# Fitting an antibody to a helical face of GTA-gp10

How does an antibody grip a surface where greasy and charged groups lie side by side? This site on the phage tail tube protein GTA-gp10, from Comamonadaceae, is mostly helical, with methionine, leucine and small alanines and glycines set among arginines and acids. A binder has to cover the nonpolar surface without stranding polar groups away from water or a partner.

Target sequence: MDHKNKNDDFEITPKLVFDLNLALYLDLVAALEGAGAITYRQMAARVLNISMDARADGEAGLSTVLEGVAKGFAGQSDGLSIELLKAARGLREDEAMGDIPMRPDLG

Starting antibody Fv: VH: EVQLVQSGAEVKKPGASVKVSCKASGYNFDLTITHWVRQAPGQGLEWIGGIPPLDGYTVYRRKFQGRVTMTADTSTSTVYMELSSLRSEDTAVYYCARDEGGGILDVWGQGTLVTVSS VL: DVQVTQSPSSLSASVGDRVTITCRSSQSLQNIFGTNYLSWYLHKPGKAPQLLIYEASTRASGVPDRFSGSGSGTDFTLTISSLQPEDFATYYCMQGYTYPATFGQGTKVEIK

Computed backbone of the complex, before any changes:
């Protein structure tokens, strides 16, 4: 169902909220990596450890999503974060963006 | 090409320790969780624990807590499992297996027979 | 801990037979998105276990289509539609929903 919907705006869906937050998080991580504060390998390790904690707590769905994020930091083409980072960067570079490219699945 | 190669068979006395190695090749070791599973004679498969290769975070089945230590060496793409205070019931074939997500053990090592006898 | 229980413990069958093995979990293995964290393995003496089915129903790469998996939640089934000589082995289900990961006790499929 629509949680926040206005007729003069695009629809805010759970997928859009997830994609937006992930894109903003990845942009921050990219800025930190560019400044030399962290490496993507370090981020992959951190996120993989969090996925194991989530699974130990019985949160298998969260664990699976976190595994995908870790793959993205490690540069795997099927990683959750790679496609969203490309989309977020394309949106900012385009400036006249009407639509965000969408993936049919999470990879 | 993708493979896990384990160290050779071991014979130990009760009370000793054993350290089994599992060397990975053909895949990105840094992205995977390595699990250890054993099979005692006449028994089924029993999960021991899992380790991601970086920072040494580990999860062990409760019955092995305190006797098992898993470590990883990313420079050689190798995982180690050490089991201490061995008993005769620890006689088993020990397998390593990789998990690239979802708790799915898609590639297994060839197995290492550990025999504990007086 | 999550318990998984297989049935039967063993069976005898002939080449060409249809074989059905069940696995029951003490709690649901399905997340809110419908993914079932149940996998099936084949194990022959002197060899490493081999992944057959993951996520309850998806065949692993290279696994013949005579192997199929079904079920959701707590009840799962492995079916071999026409047994071949290389299929005589012990079969295990495993839950990967939470740690510790747990295996069923195994089902030994023997030649009649």
């Amino acid at each position: 169902m629509d949680h926040k919907n206005k007729n003069d705006d695009f629809e805010i869906t759970p997928k859009l909220v997830f994609d937006l937050n992930l894109a903003l998080y990845l942009d921050l991580v990219a800025a930190l990596e560019g400044a030399g504060a962290i490496t993507y390998r370090q981020m992959a390790a951190r996120v993989l450890n969090i996925s194991m904690d989530a699974r130990a707590d019985g949160e298998a769905g969260l664990s699976t999503v976190l595994e995908g994020v870790a793959k993205g930091f490690a540069g795997q083409s099927d990683g959750l974060s790679i496609e969203l980072l490309k989309a977020a960067r394309g949106l900012r570079e385009d400036e006249a963006m009407g639509d965000i490219p969408m993936r049919p699945d999470l990879g | 090409e993708v493979q896990l190669v384990q160290s050779g068979a071991e014979v130990k006395k009760p009370g000793a320790s054993v350290k089994v190695s599992c060397k990975a090749s053909g895949y990105n070791f840094d992205l995977t969780i390595t699990h250890w599973v054993r099979q005692a004679p006449g028994q089924g498969l029993e999960w021991i624990g899992g380790i991601p290769p970086l920072d040494g975070y580990t999860v062990y089945r409760r019955k092995f807590q305190g006797r098992v230590t898993m470590t990883a060496d990313t420079s050689t793409s190798t995982v180690y499992m050490e089991l201490s205070s061995l008993r005769s019931e620890d006689t088993a074939v020990y397998y390593c297996a990789r998990d690239e997500g979802g708790g799915i053990l898609d590639v297994w090592g060839q197995g290492t027979l550990v025999t504990v006898s007086s | 801990d999550v318990q998984v229980t297989q049935s039967p413990s063993s069976l005898s069958a002939s080449v060409g037979d249809r074989v059905t093995i069940t696995c029951r979990s003490s709690q649901s293995l399905q997340n809110i998105f419908g993914t079932n964290y149940l996998s099936w393995y084949l194990h022959k003496p002197g060899k490493a276990p081999q992944l057959l089915i993951y996520e309850a129903s998806t065949r692993a790469s290279g696994v013949p289509d005579r192997f199929s998996g079904s079920g959701s939640g707590t009840d799962f089934t492995l079916t071999i539609s026409s047994l071949q000589p290389e299929d005589f082995a012990t079969y295990y289900c495993m839950q990967g929903y939470t740690y510790p990961a747990t295996f069923g006790q195994g089902t030994k499929v023997e030649i009649k």

Residues are numbered sequentially along each chain, not by an antibody numbering scheme. All structures here, and the effects of every mutation, are inferred from computation rather than measured. Each variant is built on the best design so far, the incumbent, and compared with it.

## 1. Light-chain G96K

Light-chain Gly96, in CDR-L3, hydrogen-bonds through its backbone to target Arg55. The G96K variant is predicted to perform far worse than the incumbent. No reliable binding pose emerges. A lysine here plausibly crowds the loop and brings positive charge up against the arginine.

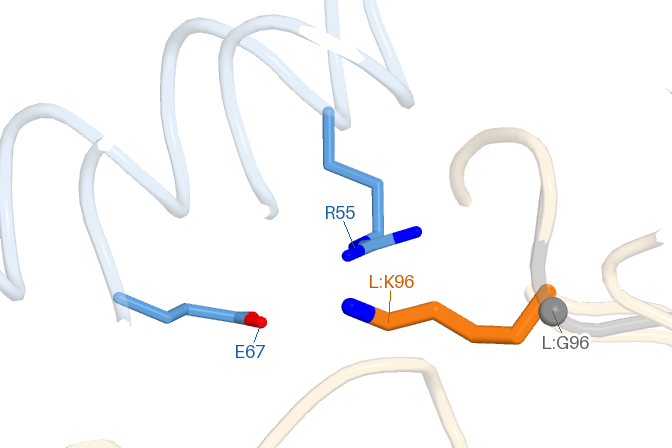
Light-chain G96K is laid onto the earlier pose, with the old side chain gray, the new one orange, and target Arg55 and Glu67 blue. Only one of the repeated predictions is pictured each time, with dashes for its possible hydrogen bonds; only those that persist from model to model count as bonds in the text.

## 2. Heavy-chain D30Q/L54Q

Heavy-chain Asp30, in CDR-H1, forms a salt bridge with target Arg41, while Leu54, in CDR-H2, rests against target Arg41 and Ala45. With both changed to glutamine, predicted affinity sinks far below the incumbent's. The complex cannot be modelled with confidence. Losing the charge pair or making a nonpolar contact polar could each be responsible.

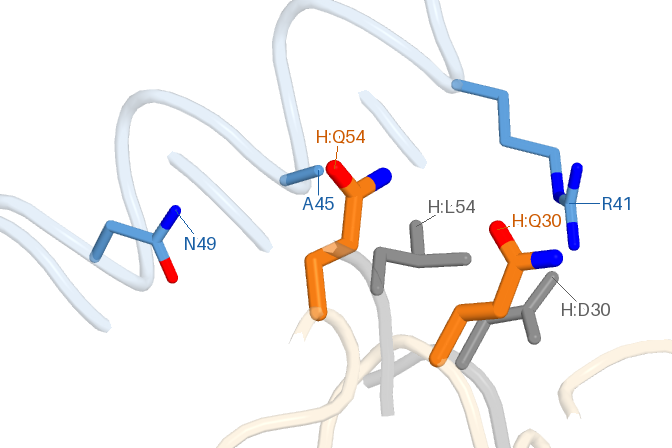
Heavy-chain D30Q/L54Q is laid onto the earlier pose beside target Arg41, Ala45 and Asn49.

## 3. Heavy-chain G102L / light-chain Y97F

The backbone of heavy-chain Gly102, in CDR-H3, hydrogen-bonds to target Glu67, and light-chain Tyr97, in CDR-L3, lies over target Gly58 and Ala60. The computed binding outcome for G102L/Y97F is a large loss, with no dependable pose. Leucine may be too bulky and greasy for its polar surroundings, though its effect cannot be separated from removing the tyrosine hydroxyl.

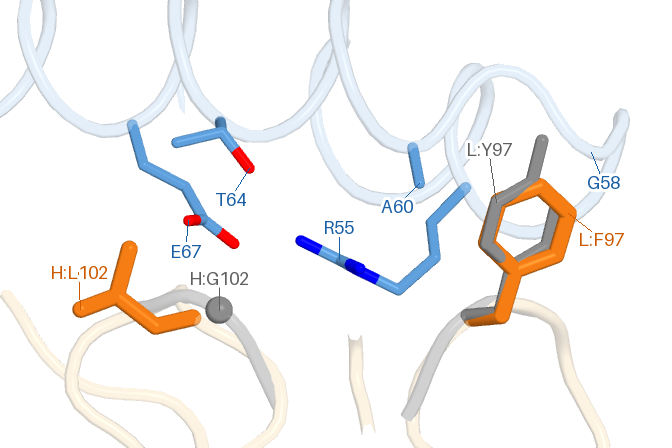
Heavy-chain G102L and light-chain Y97F are laid onto the earlier pose with target Arg55, Gly58, Ala60, Thr64 and Glu67.

## 4. Light-chain Y99W

Light-chain Tyr99, in CDR-L3, nestles against target Met52, Arg55 and Ala56. The Y99W variant is expected to perform much worse than the incumbent. Its placement on the target is uncertain. The larger indole probably overfills a space that suits tyrosine.

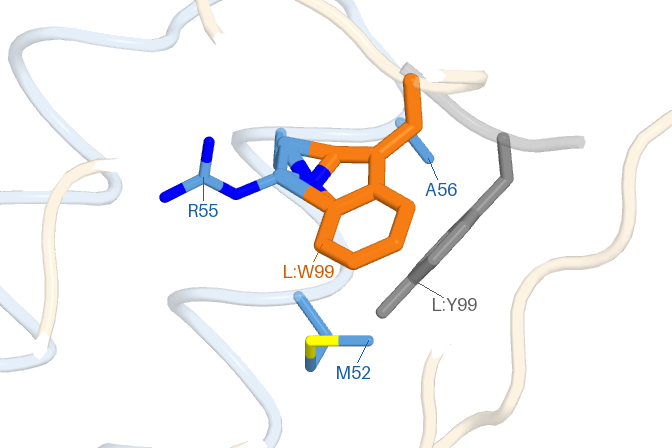
Light-chain Y99W is shown with target Met52, Arg55 and Ala56.

## 5. Heavy-chain G50L/L54R

In heavy-chain CDR-H2, Gly50 only grazes target Met52, and Leu54 contacts target Arg41 and Ala45. The G50L/L54R variant's modelled affinity falls far below the incumbent's. There is no trustworthy pose to inspect. The new arginine may repel target Arg41, or the new leucine may fit poorly. The starting design remains the incumbent.

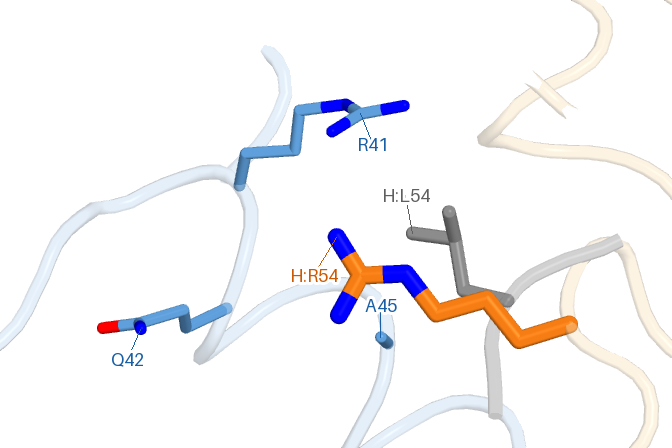
Heavy-chain L54R is laid onto the earlier pose near target Arg41, Gln42 and Ala45.

## 6. Light-chain N31D

Light-chain Asn31, in CDR-L1, sits against target Gly61. The predicted binding outcome for N31D is a large gain, and this variant becomes the incumbent.

Aspartate touches the same glycine, so the contacts do not explain the improvement. Since it keeps nearly the same shape while adding negative charge, a longer-range electrostatic effect or a change in the loop's preferred conformation is possible.

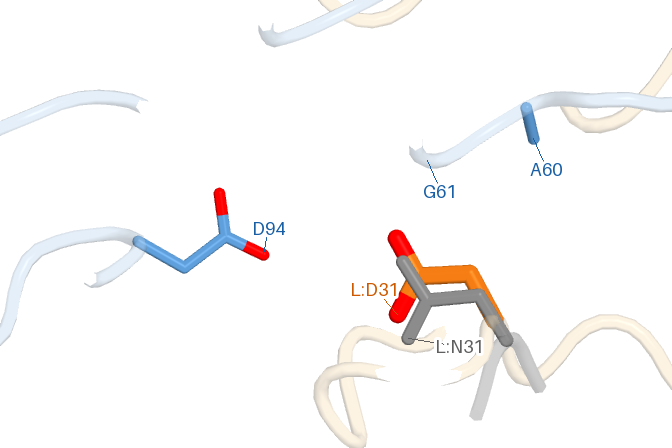
Light-chain N31D is shown with target Ala60, Gly61 and Asp94, the old binder laid onto the new pose.

## 7. Heavy-chain Y57L / light-chain F33Y

In the incumbent, heavy-chain Tyr57, in CDR-H2, covers target Met52, Asp53 and Ala56. Light-chain Phe33, in CDR-L1, meets target Gly61, Val65 and Asp94. The Y57L/F33Y variant is predicted to perform on par with the incumbent and is not kept. The leucine merely brushes target Asn49, Met52 and Asp53, and the new tyrosine retains only Gly61, suggesting that the lost packing is dispensable.

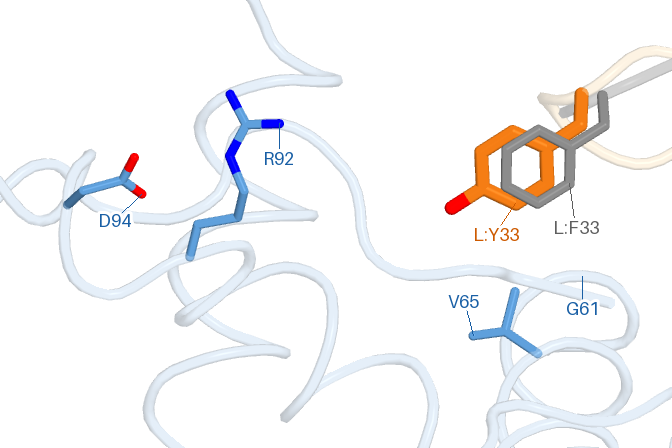
Light-chain F33Y is shown with target Gly61, Val65, Arg92 and Asp94.

## 8. Heavy-chain G50I/L54I

Heavy-chain Gly50 scarcely reaches target Met52, and heavy-chain Leu54 leans on target Arg41 and Ala45. With isoleucine at both positions, predicted affinity rises above the incumbent's, and both mutations carry forward.

Heavy-chain Ile50 now presses against the methionine, while Ile54 keeps leucine's partners. The pose also shifts, bringing heavy-chain Leu31 against target Ala44 and letting heavy-chain Asp55 hydrogen-bond to target Asn49. Filling space beside the methionine while keeping position 54 nonpolar is a likely explanation, but neither mutation can be credited alone.

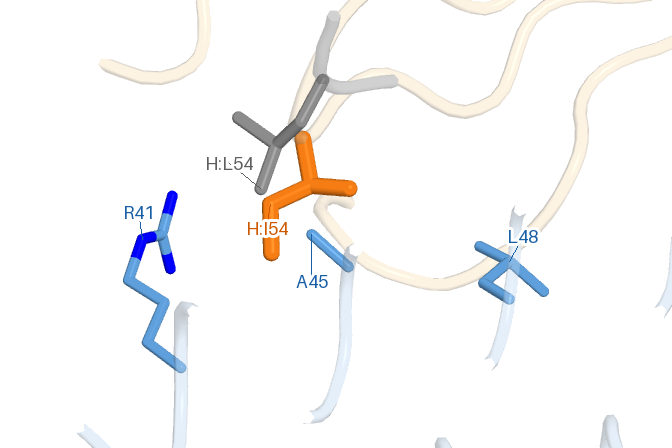
Heavy-chain L54I is shown with target Arg41, Ala45 and Leu48.

## 9. Heavy-chain E100Q

Heavy-chain Glu100, in CDR-H3, makes a backbone hydrogen bond to target Lys71. The computed binding outcome for E100Q is a wash, so glutamate stays. Glutamine preserves the bond, and the side chain's charge probably matters little because the contact runs through the main chain.

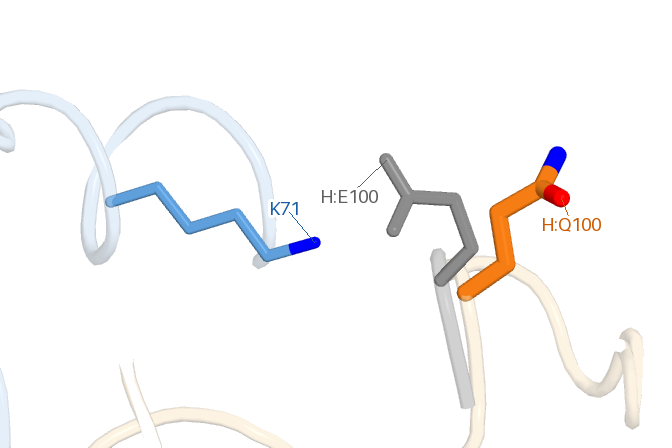
Heavy-chain E100Q is shown with target Lys71.

## 10. Heavy-chain P52L/G102S

Heavy-chain Pro52, in CDR-H2, lies on target Leu48 and Met52, and heavy-chain Gly102 bonds through its backbone to target Glu67. The P52L/G102S variant is predicted to perform better than the incumbent and replaces it.

Leucine covers the same nonpolar patch. Serine keeps the backbone bond and adds side-chain hydrogen bonds to target Arg55, Thr64 and Glu67. Elsewhere, heavy-chain Asp30 and Ile54 lose their packing against target Arg41, although the salt bridge survives, and light-chain Tyr97 loses a hydrogen bond to the backbone of target Gly58. A small hydroxyl satisfying a polar cluster is an appealing explanation, but the leucine may contribute too.

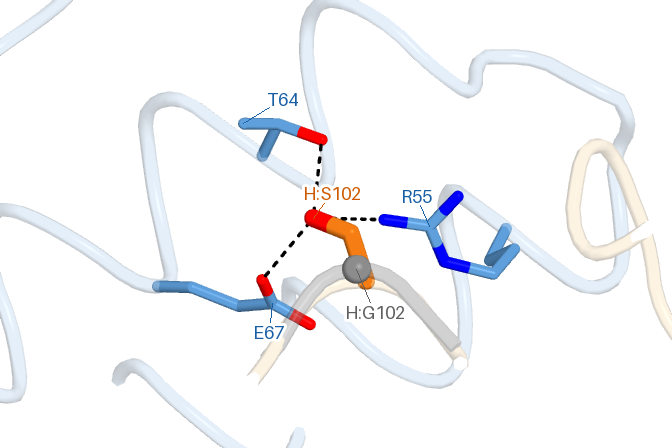
Heavy-chain G102S is shown with target Arg55, Thr64 and Glu67, the old binder laid onto the new pose.

## 11. Heavy-chain V59F/S102T

Heavy-chain Val59, in CDR-H2, has only glancing contact with target Met52, while heavy-chain Ser102 bonds to target Arg55, Thr64 and Glu67. The V59F/S102T variant's expected affinity stays level with that of the incumbent, which is retained.

Phenylalanine reaches target Ala56, and heavy-chain Tyr57 gains a hydrogen bond to the backbone of target Asp53. Threonine rests on target Thr64 and keeps the backbone bond, but loses serine's side-chain bonds. Gains and losses may cancel, or those bonds may matter less than they appear to.

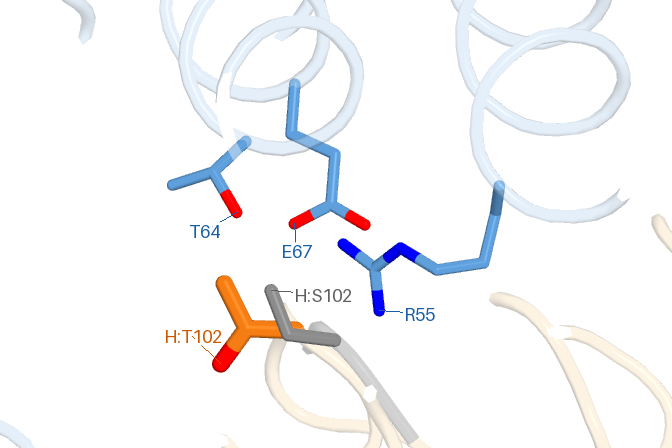
Heavy-chain S102T is shown with target Arg55, Thr64 and Glu67.

## 12. Light-chain Y97W

Light-chain Tyr97 now rests on target Ala60. The modelled binding outcome for Y97W is a wash, and tyrosine stays. Tryptophan touches the same alanine, so its extra surface apparently finds nothing more to cover.

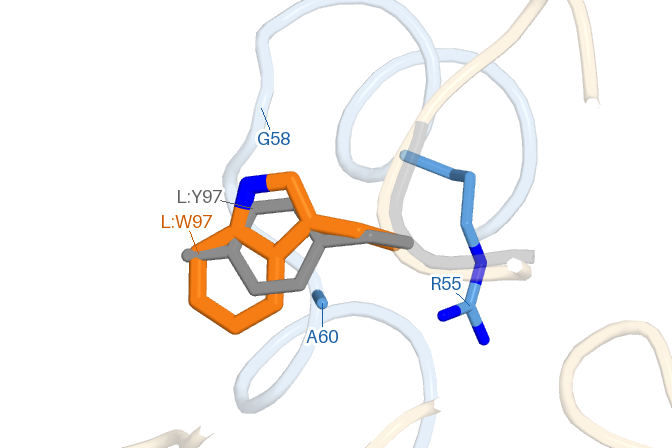
Light-chain Y97W is shown with target Arg55, Gly58 and Ala60.

## 13. Heavy-chain Y57N / light-chain Y37D

Heavy-chain Tyr57 lies along target Asn49, Met52 and Asp53, hydrogen-bonding to the aspartate. Light-chain Tyr37, in CDR-L1, contacts target Ala60 and hydrogen-bonds to its backbone and to target Thr64. The Y57N/Y37D variant is predicted to perform about as well as the incumbent and is set aside.

The new asparagine bonds to target Asn49 and still touches Met52, while the new aspartate forms a salt bridge with target Arg55. Light-chain Asp31 also reaches target Ala60, and the backbone of light-chain Tyr97 bonds to target Arg55. One polar network seems to substitute for another.

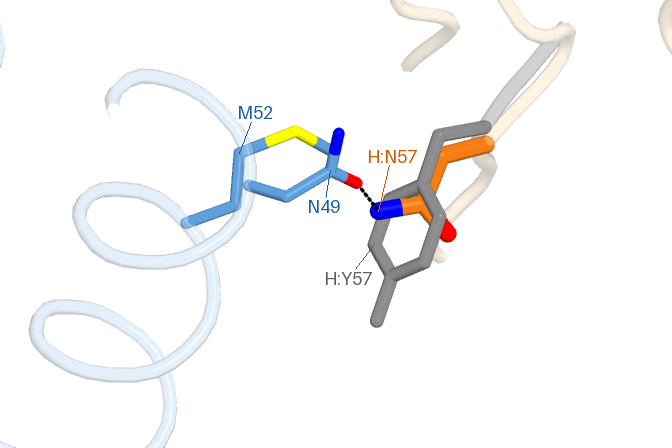
Heavy-chain Y57N is shown with target Asn49 and Met52, the old binder laid onto the new pose.

## 14. Heavy-chain Y57V / light-chain F33K

Heavy-chain Tyr57 spans target Asn49, Met52 and Asp53, and light-chain Phe33 covers target Gly61 and Val65. The Y57V/F33K variant's computed affinity stays level, leaving the incumbent in place. Valine keeps only the methionine contact, and lysine finds no stable partner. Neither aromatic ring appears essential.

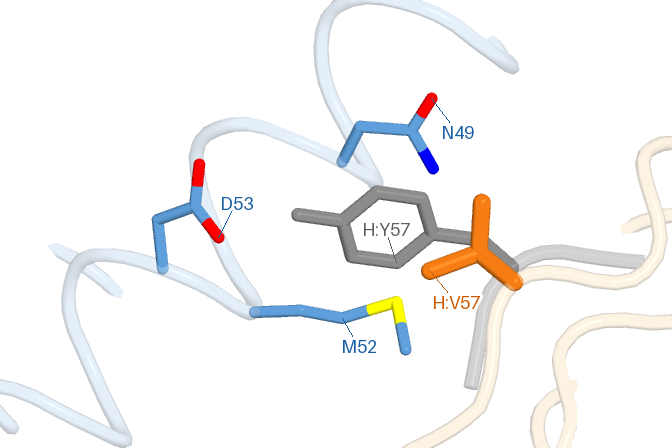
Heavy-chain Y57V is shown with target Asn49, Met52 and Asp53.

## 15. Light-chain Y97Q

The ring of light-chain Tyr97 sits on target Ala60. For Y97Q, the predicted binding outcome is neither gain nor loss, and the incumbent stands. Glutamine only skims target Arg55, Gly58 and Ala60. Together with the tryptophan result, this suggests that the side chain contributes little in this design.

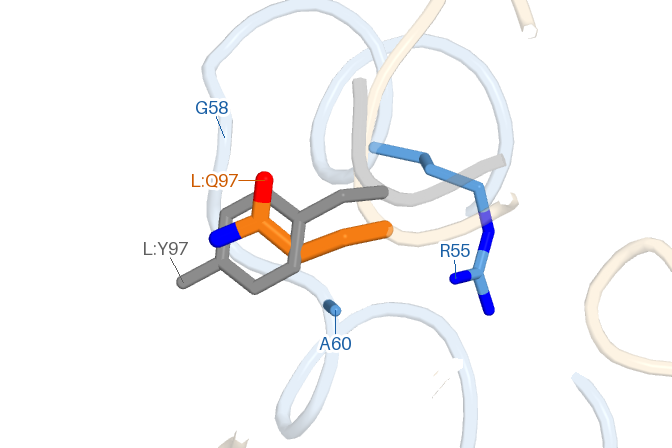
Light-chain Y97Q is shown with target Arg55, Gly58 and Ala60.

## 16. Heavy-chain T32S

Heavy-chain Thr32, in CDR-H1, has no persistent contact with the target. The T32S variant is expected to perform on par with the incumbent and is not adopted. Serine has no lasting contact either, so the missing methyl group probably goes unnoticed at the interface.

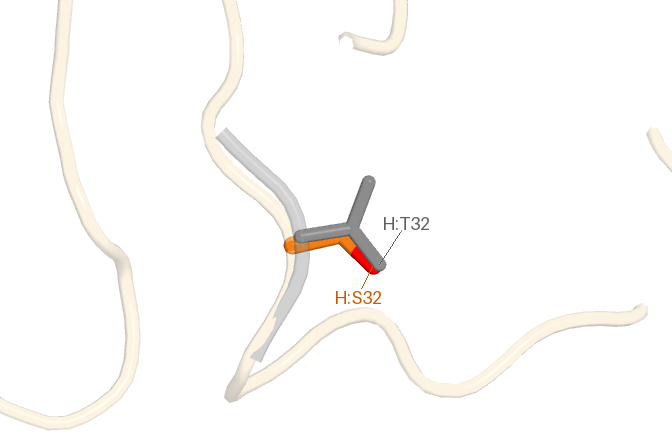
Heavy-chain T32S is shown with no target residue close enough to draw.

## 17. Heavy-chain D55E/Y57R

In heavy-chain CDR-H2, Asp55 hydrogen-bonds to target Asn49, and Tyr57 contacts target Asn49, Met52 and Asp53. The D55E/Y57R variant's predicted affinity stays level with the incumbent's, so neither mutation is kept.

Glutamate trades the hydrogen bond for contact with target Ala45. Arginine bonds to the side chain and backbone of target Asn49, touches Met52 and forms a salt bridge with Asp53. The contacts with target Arg41 and Gly58 lost in variant 10 return, but heavy-chain Ile50 comes away from target Met52. These exchanges may offset each other, a reminder that a new salt bridge need not improve a design.

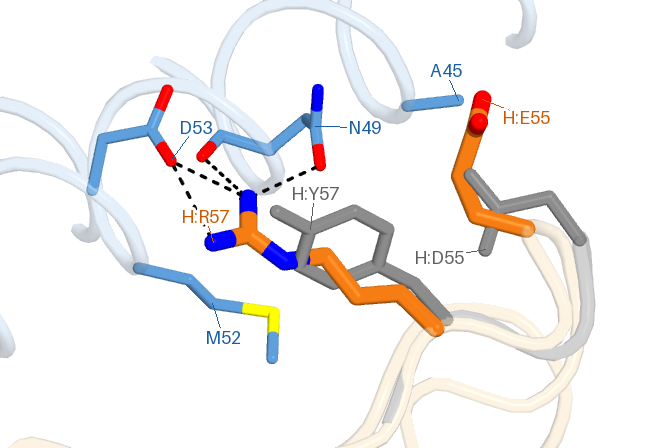
Heavy-chain D55E/Y57R is shown with target Ala45, Asn49, Met52 and Asp53, the old binder laid onto the new pose.

## What this target wants from a binder

The best design overall is variant 10, carrying heavy-chain G50I/P52L/L54I/G102S and light-chain N31D. Its interface is modelled with confidence, and it is predicted to bind far better than the start.

Final sequence: VH: EVQLVQSGAEVKKPGASVKVSCKASGYNFDLTITHWVRQAPGQGLEWIGIILPIDGYTVYRRKFQGRVTMTADTSTSTVYMELSSLRSEDTAVYYCARDEGSGILDVWGQGTLVTVSS VL: DVQVTQSPSSLSASVGDRVTITCRSSQSLQDIFGTNYLSWYLHKPGKAPQLLIYEASTRASGVPDRFSGSGSGTDFTLTISSLQPEDFATYYCMQGYTYPATFGQGTKVEIK

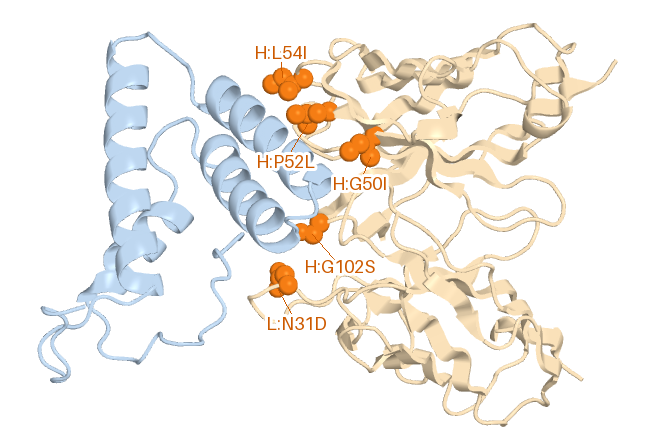
The whole final complex shows the target in pale blue, the binder in pale orange, and side chains that differ from the start as orange spheres.

The predictions favor aliphatic side chains at heavy-chain positions 31, 33, 50, 52 and 54, covering the nonpolar stripe of target Ala44, Ala45, Leu48 and Met52. Beside target Arg55, Thr64 and Glu67, they favor a small hydroxyl-bearing residue at heavy-chain position 102. The heavy-chain gains come in pairs, so the clearest single preference is aspartate at light-chain position 31.

They also favor keeping light-chain Gly96 and Tyr99 against target Arg55, where lysine and tryptophan, respectively, are best avoided. Paired mutations argue more tentatively against removing the charge of heavy-chain Asp30, or placing a polar residue at heavy-chain position 54 or leucine at 102. Heavy-chain position 57 and light-chain positions 33 and 97 accept varied chemistry in the improved designs, with no predicted gain in binding.